The target is RelE from Sphingomonadaceae, the toxin of a toxin–antitoxin addiction module, and the sequence here may be just one domain of it. The site is a largely helical surface with an adjoining loop and strands.

Target sequence: MRQIEWMGSSKEDLMDMPEDVRGVFGHGLYLAQEGQRHTNAKPYGSNIELIERHDGDTYRCIYSVNIGDDIYVLHAFQKKSTSGIAVPKHVKATIDARFKAAKLLAAAKKAQSKQDI

The binder is a nanobody, numbered sequentially along its chain, which starts as: QVKLQQSGGGLVQPGGSLRLSCAASESITGPYIMGWYRQAPGNQRELVATITSSGRTSYADSVKGRFTISRDNAKNTVYLQMNNLEPGDTAVYYCNLFLFRGILDYKVYWGQGTQVTVSS

Here is the predicted structure of the unmutated complex.
Amino acid sequence: MRQIEWMGSSKEDLMDMPEDVRGVFGHGLYLAQEGQRHTNAKPYGSNIELIERHDGDTYRCIYSVNIGDDIYVLHAFQKKSTSGIAVPKHVKATIDARFKAAKLLAAAKKAQSKQDI
Amino acid sequence: QVKLQQSGGGLVQPGGSLRLSCAASESITGPYIMGWYRQAPGNQRELVATITSSGRTSYADSVKGRFTISRDNAKNTVYLQMNNLEPGDTAVYYCNLFLFRGILDYKVYWGQGTQVTVSS
Repeated sequence: MRQIEWMGSSKEDLMDMPEDVRGVFGHGLYLAQEGQRHTNAKPYGSNIELIERHDGDTYRCIYSVNIGDDIYVLHAFQKKSTSGIAVPKHVKATIDARFKAAKLLAAAKKAQSKQDI
Repeated sequence: QVKLQQSGGGLVQPGGSLRLSCAASESITGPYIMGWYRQAPGNQRELVATITSSGRTSYADSVKGRFTISRDNAKNTVYLQMNNLEPGDTAVYYCNLFLFRGILDYKVYWGQGTQVTVSS
């Protein structure tokens, strides 16, 4: 089963979400560990986005399945009651930076695994 | 621990209907997701429908408009109403309980499976 790697503050950010939202995202990540995809999962570039609505707010969780052997949670965030909309620039920048960091971590893990054999 | 007992299923002609039931052995406290998965021979198990402890539902695209998941809290039971069945719905259907205790701190329970066969 693939492991979850939490980039930056993503774990704490997800833990701050309403209990029902945390459950849906936890389930989506569990499915990703099993090689499956939640019915509500959407593409986000080369990554995957989970979206859940709760009390008029929208919550999102961005993760990657294409970096090494693990699941990398890049960002979890809330978007208050707004009609439709692109991800804010600072959120996109966070996701992009953590995507780069995840690739470095995966490369380091691969190098270490080879050394341990 | 929690046991999931499934009932329903069987053989049905195309266009027919079936209702699956999944009863939990005890009341479920805390946040959870119950759902239905299916697995046809030679295929991976796929998620069909879910219902959260708050009552939110979700469906695979292949079953939207034909299948309905519902819950009876008094009976600790989840139902899958399957209408307009097609031969492609033939599979073993599994009930699932995903019980949360914290972030990635969860327990997963599976029902025993029930065969659904859609054939003329």

All structures and binding outcomes here are computed predictions, and none comes from an experiment. Each variant makes substitutions in the template, the best nanobody so far, and is compared with it.

What happens with Ile33Phe in CDR1 and Tyr106Phe in CDR3?

Prediction: The variant ranks worse. In the template, Ile33 lies against the target's Val24 and His27, and Tyr106 against its Tyr30. The variant cannot be placed reliably, so neither the added bulk nor the missing hydroxyl can be singled out.

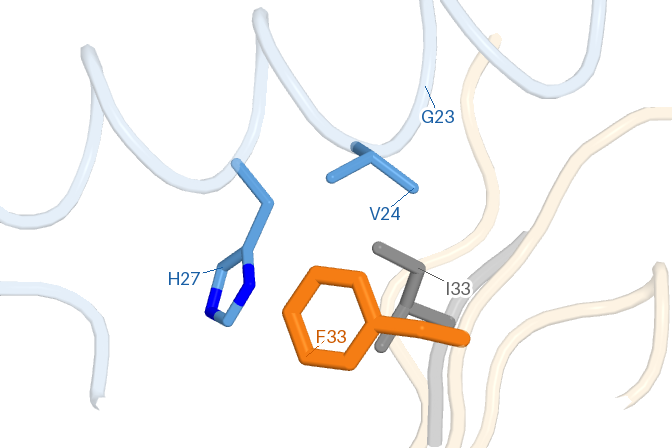
Ile33Phe near target Gly23, Val24 and His27, with the old side chain gray, the new one orange and target residues blue. These views use one predicted model apiece and draw its polar contacts as dashes; the text counts only contacts that most of the models share.

How about Arg56Asn in CDR2 with Ile103Tyr in CDR3?

Prediction: Computed binding goes down. Arg56 forms a salt bridge with target Glu52 and a hydrogen bond to the backbone of target Arg53, while Ile103 nestles among the target's Trp6, Leu14 and Met15. Tyrosine may fit that hydrophobic patch poorly, but the variant's position is too uncertain to tell.

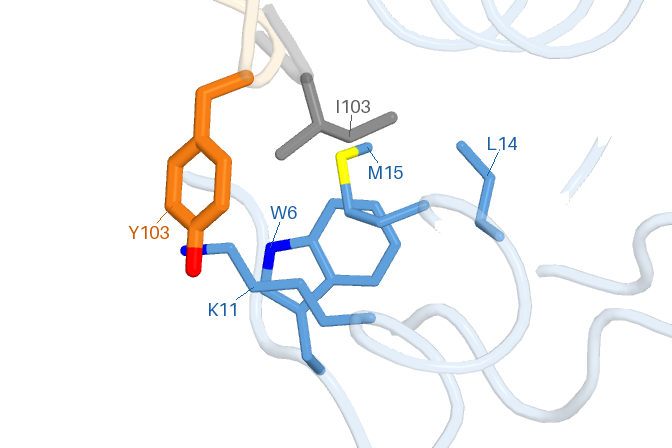
Ile103Tyr near target Trp6, Lys11, Leu14 and Met15.

What does Phe98Gln in CDR3 do alone?

Prediction: The modelled interface deteriorates sharply, leaving no dependable binding geometry. Phe98 covers Gly26, His27 and Tyr30 on a target helix. Glycine leaves room for a flat ring, and polar glutamine probably cannot replace that packing.

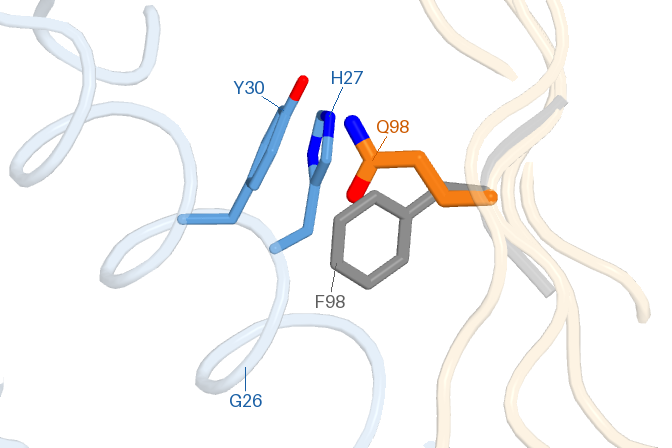
Phe98Gln near target Gly26, His27 and Tyr30, with the variant laid onto the earlier design's pose.

Suppose Arg56Gly, Phe98Leu and Phe100Tyr come together?

Prediction: They rank worse, and the complex is uncertain. Glycine gives up the salt bridge, leucine removes the ring at 98, and tyrosine adds a hydroxyl where CDR3's Phe100 meets target Gly23. Any of these could contribute.

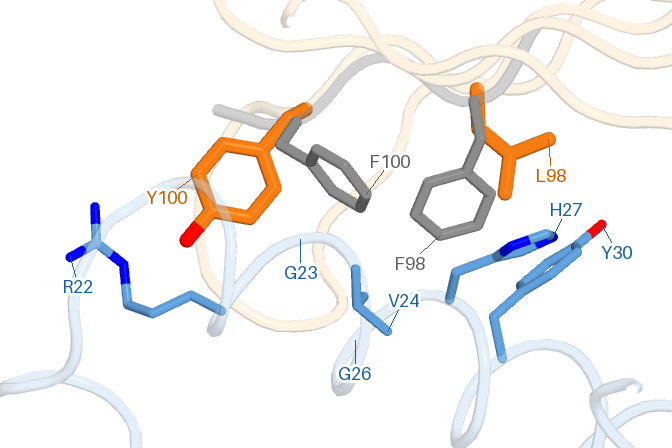
Phe98Leu and Phe100Tyr near target Arg22, Gly23, Gly26, His27 and Tyr30.

And Arg56His with Phe98Asn?

Prediction: This pair is predicted to diminish binding greatly, with no trustworthy placement. Histidine is shorter than arginine and mostly uncharged, while asparagine again puts an amide against the target helix. The result echoes Phe98Gln, though position 56 may share the responsibility.

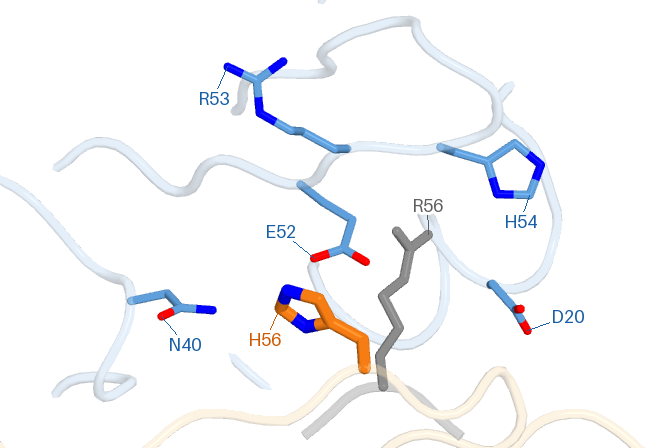
Arg56His near target Asp20, Asn40, Glu52, Arg53 and His54.

What follows from Pro31Val in CDR1?

Prediction: The substitution is predicted to be harmless, with no real gain. Valine rests against target Glu19 as proline does, one small nonpolar side chain standing in for another. The template keeps proline.

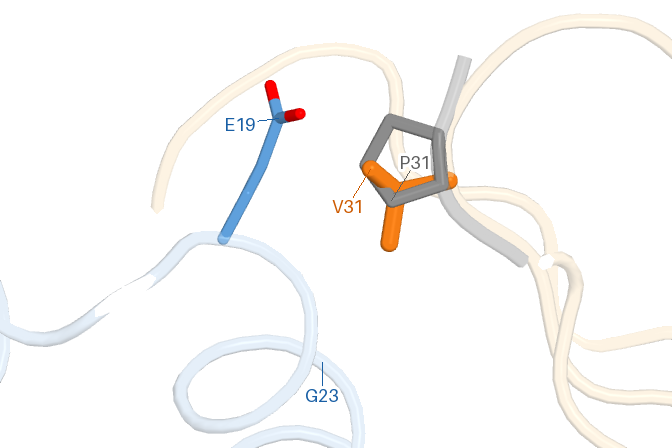
Pro31Val near target Glu19 and Gly23.

What about Thr50Phe in CDR2?

Prediction: The modelled interface improves greatly. Threonine only grazes target His27, whereas phenylalanine reaches both His27 and His38, apparently filling vacant space. Elsewhere, the binder's Gln44 gains a hydrogen bond to the backbone of target Gly35, its Leu47 meets target Leu31, and its Tyr106 meets target Gly26. This variant becomes the template.

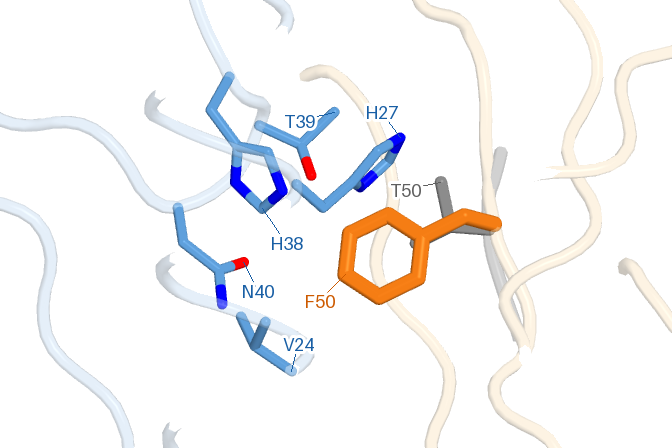
Thr50Phe near target Val24, His27, His38, Thr39 and Asn40.

How does CDR2 respond to Ser54Ala, Arg56Pro and Ser58Pro?

Prediction: Computed binding falls steeply, and the nanobody finds no convincing position. The template's Ser54 hydrogen-bonds to target Asp20, and its Ser58 to target Thr39 and Asn40. Those hydroxyls disappear along with Arg56's charge, and the prolines may also distort the backbone.

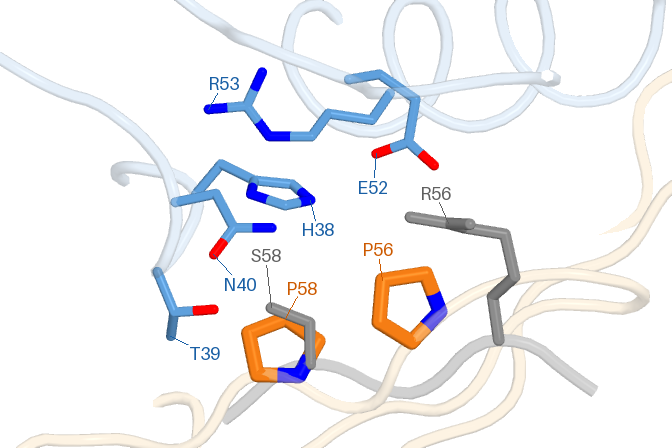
Ser58Pro and Arg56Pro near target His38, Thr39, Asn40, Glu52 and Arg53.

What if Pro31Val is paired with Val108Gln in CDR3?

Prediction: The pair ranks better. Val31 still touches target Glu19, while Gln108 keeps valine's contact with target Tyr30 and adds a hydrogen bond to it. Since Pro31Val was neutral earlier, glutamine is the likelier contributor. The binder's Phe100 also reaches target Arg22, although its Ile103 leaves Met15 and its Tyr106 leaves Gly26. Both substitutions enter the template.

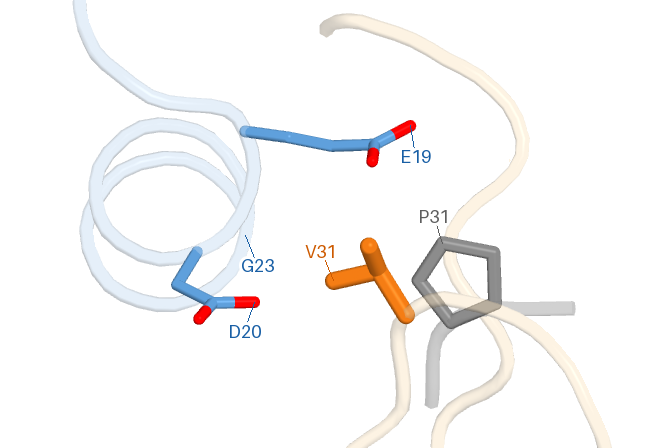
Pro31Val near target Glu19, Asp20 and Gly23.

What comes of Phe50Thr with Phe100Trp?

Prediction: The combination is predicted to be very harmful. Phe50, by now against the target's His38 and Asn40, gives way to a threonine that scarcely reaches His27. Trp100 lies over target Gly23 and Gly26 but loses phenylalanine's contact with Arg22. This variant cannot separate the two effects.

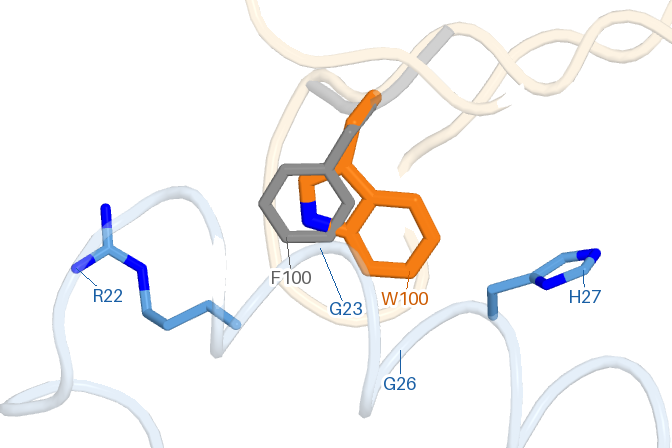
Phe100Trp near target Arg22, Gly23, Gly26 and His27.

And Phe50Thr by itself?

Prediction: It ranks far worse than the template. Position 50 again loses its hold on the target's His38 and Asn40, and the binder's Phe100 slips off Arg22. Removing this ring is enough for a large predicted loss, so the previous result says little about tryptophan.

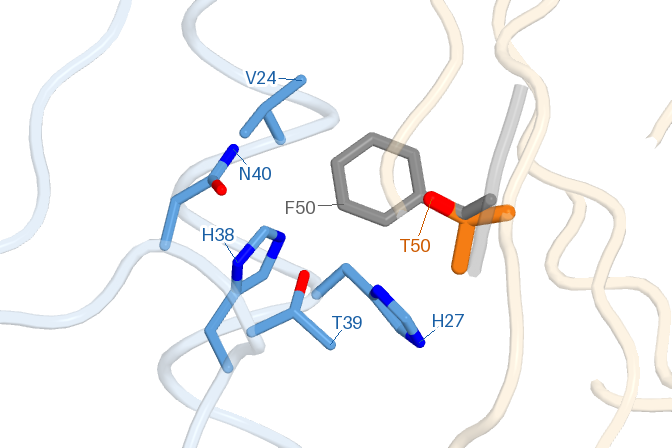
Phe50Thr near target Val24, His27, His38, Thr39 and Asn40.

What does Arg56Ser do on its own?

Prediction: Computed binding stays about level. Arginine's salt bridge to target Glu52 and its current hydrogen bond to target Asn40 give way to a serine hydrogen bond with Glu52. The charge therefore seems dispensable, at least with a hydroxyl in its place. The template is unchanged.

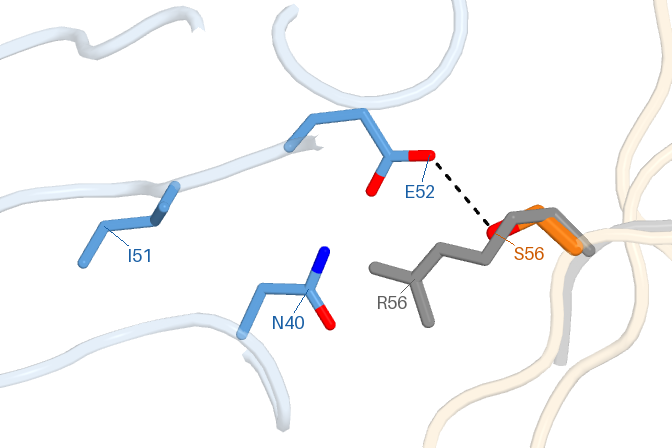
Arg56Ser near target Asn40, Ile51 and Glu52.

How do Ile33His and Tyr106Phe fare together?

Prediction: The modelled interface deteriorates markedly. His33 lies toward the target's Asp20 and Gly23, abandoning isoleucine's contacts with Val24 and His27. Phe106 still meets target Tyr30, but the binder's Leu104 loses Trp6. The shift at 33 is a plausible cause, yet both variants that replace Ile33 also remove the hydroxyl at 106.

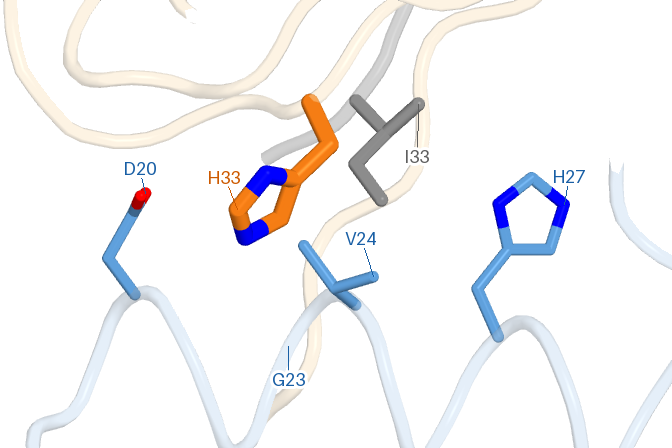
Ile33His near target Asp20, Gly23, Val24 and His27.

What is the effect of Ser54Tyr?

Prediction: The ranking hardly moves. Tyrosine trades serine's hydrogen bond to target Asp20 for one to Glu52, and leans against the target's Asp20 and His54. There is evidently room for a ring, but the exchange seems even, and serine stays.

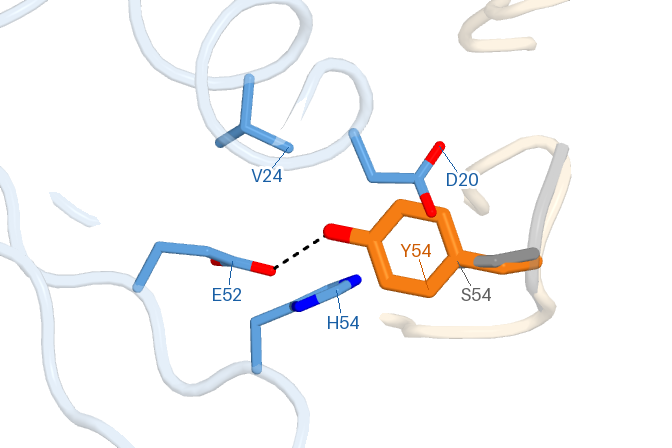
Ser54Tyr near target Asp20, Val24, Glu52 and His54.

What about Val31His, Ser53Asn and Tyr106Asp, one in each CDR?

Prediction: Computed binding goes down. His31 adds a hydrogen bond to target Glu19, and Asn53, like serine, only brushes target Asp20. Asp106 has no lasting contact where tyrosine met target Tyr30. The binder's Ile103 also loses Leu14 and Arg22, and its Leu104 loses Trp6. Looser CDR3 packing may outweigh the new bond and the contacts gained elsewhere.

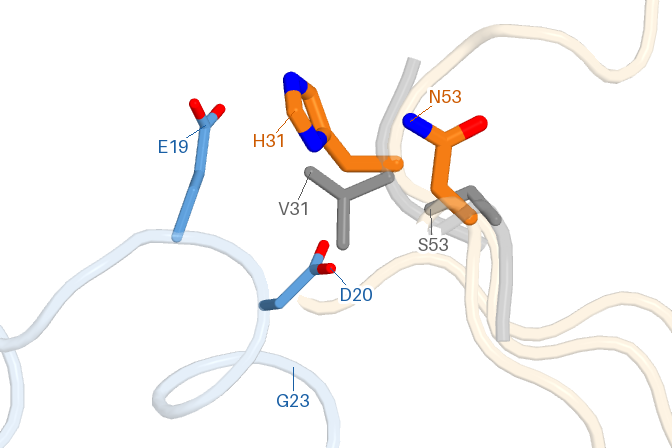
Val31His and Ser53Asn near target Glu19, Asp20 and Gly23.

Suppose Arg56Ser is combined with Phe100Glu?

Prediction: Together they are predicted to boost binding. Ser56 again hydrogen-bonds to target Glu52, while Glu100 replaces the ring's contacts with target Arg22 and Gly23 by a salt bridge to Arg22. Arg56Ser alone was neutral on this template, which points to the new charge pair. The binder's Ile103 also moves from Trp6 and Leu14 to Met15, and its Phe50 reaches Val24. Both substitutions are carried forward.

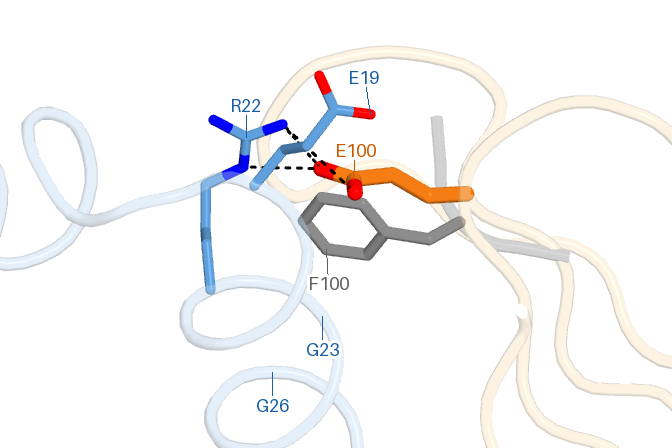
Phe100Glu near target Glu19, Arg22, Gly23 and Gly26.

What happens with Ser54Gly in CDR2 plus Leu99Ile and Gly102Ser in CDR3?

Prediction: The modelled interface improves. Gly54 hydrogen-bonds to target Asp20 through its backbone, and the binder's nearby Thr52 gains packing and a hydrogen bond with that same aspartate. Ile103 regains target Trp6 and releases Arg22. Positions 99 and 102 make no persistent target contact before or after, so any effect there is probably indirect, and no single substitution can take the credit. All three are kept.

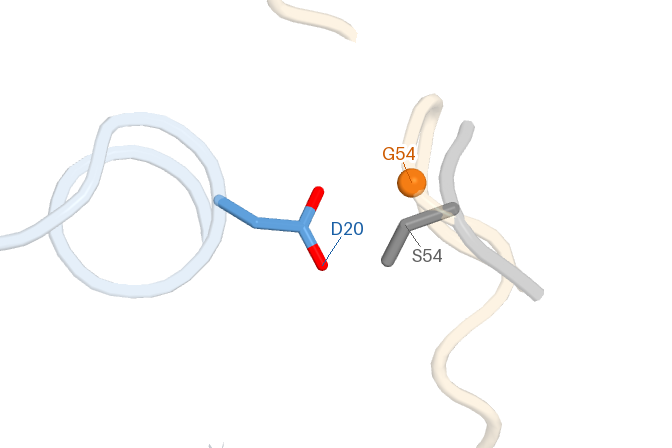
Ser54Gly near target Asp20.

This variant is the best overall. It ranks far better than the start, and its interface is predicted with confidence. It carries Pro31Val, Thr50Phe, Ser54Gly, Arg56Ser, Leu99Ile, Phe100Glu, Gly102Ser and Val108Gln.

Final sequence: QVKLQQSGGGLVQPGGSLRLSCAASESITGVYIMGWYRQAPGNQRELVAFITSGGSTSYADSVKGRFTISRDNAKNTVYLQMNNLEPGDTAVYYCNLFIERSILDYKQYWGQGTQVTVSS

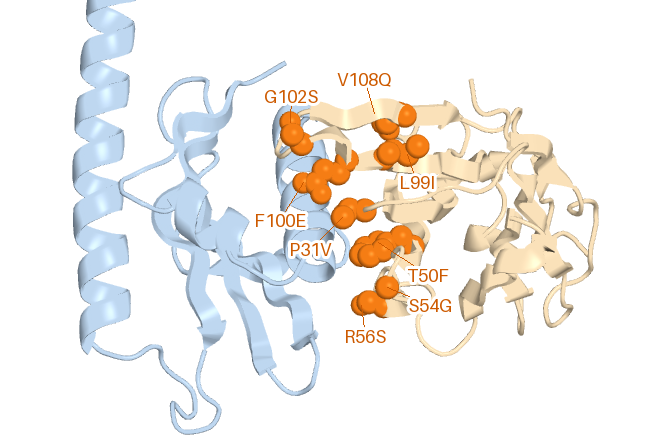
The whole final complex, with the target pale blue, the binder pale orange and side chains that differ from the start as orange spheres.

So what does this target want? The predictions most clearly favor aromatic rings at binder positions 50 and 98, the first against the target's Val24 and His38, the second against its His27 and Tyr30. Around them the best design retains Ile33 and Tyr37 at target His27, Tyr106 at target Gly26 and Tyr30, and the aliphatic Ile103 and Leu104 at target Trp6, though these are not tested individually.

Around that core, the predictions favor matched polar partners: glutamate at 100 for target Arg22, glutamine at 108 for target Tyr30, and hydrogen bonds from binder positions 52 and 54 to target Asp20 and from Ser58 to target Thr39 and Asn40. Positions 31, 54 and 56 each tolerate some change.

The predictions argue most firmly against threonine at 50 and a polar amide at 98. On the weaker evidence of combined substitutions, they also discourage prolines at 56 and 58, tyrosine at 103, and replacing Ile33 or Tyr106.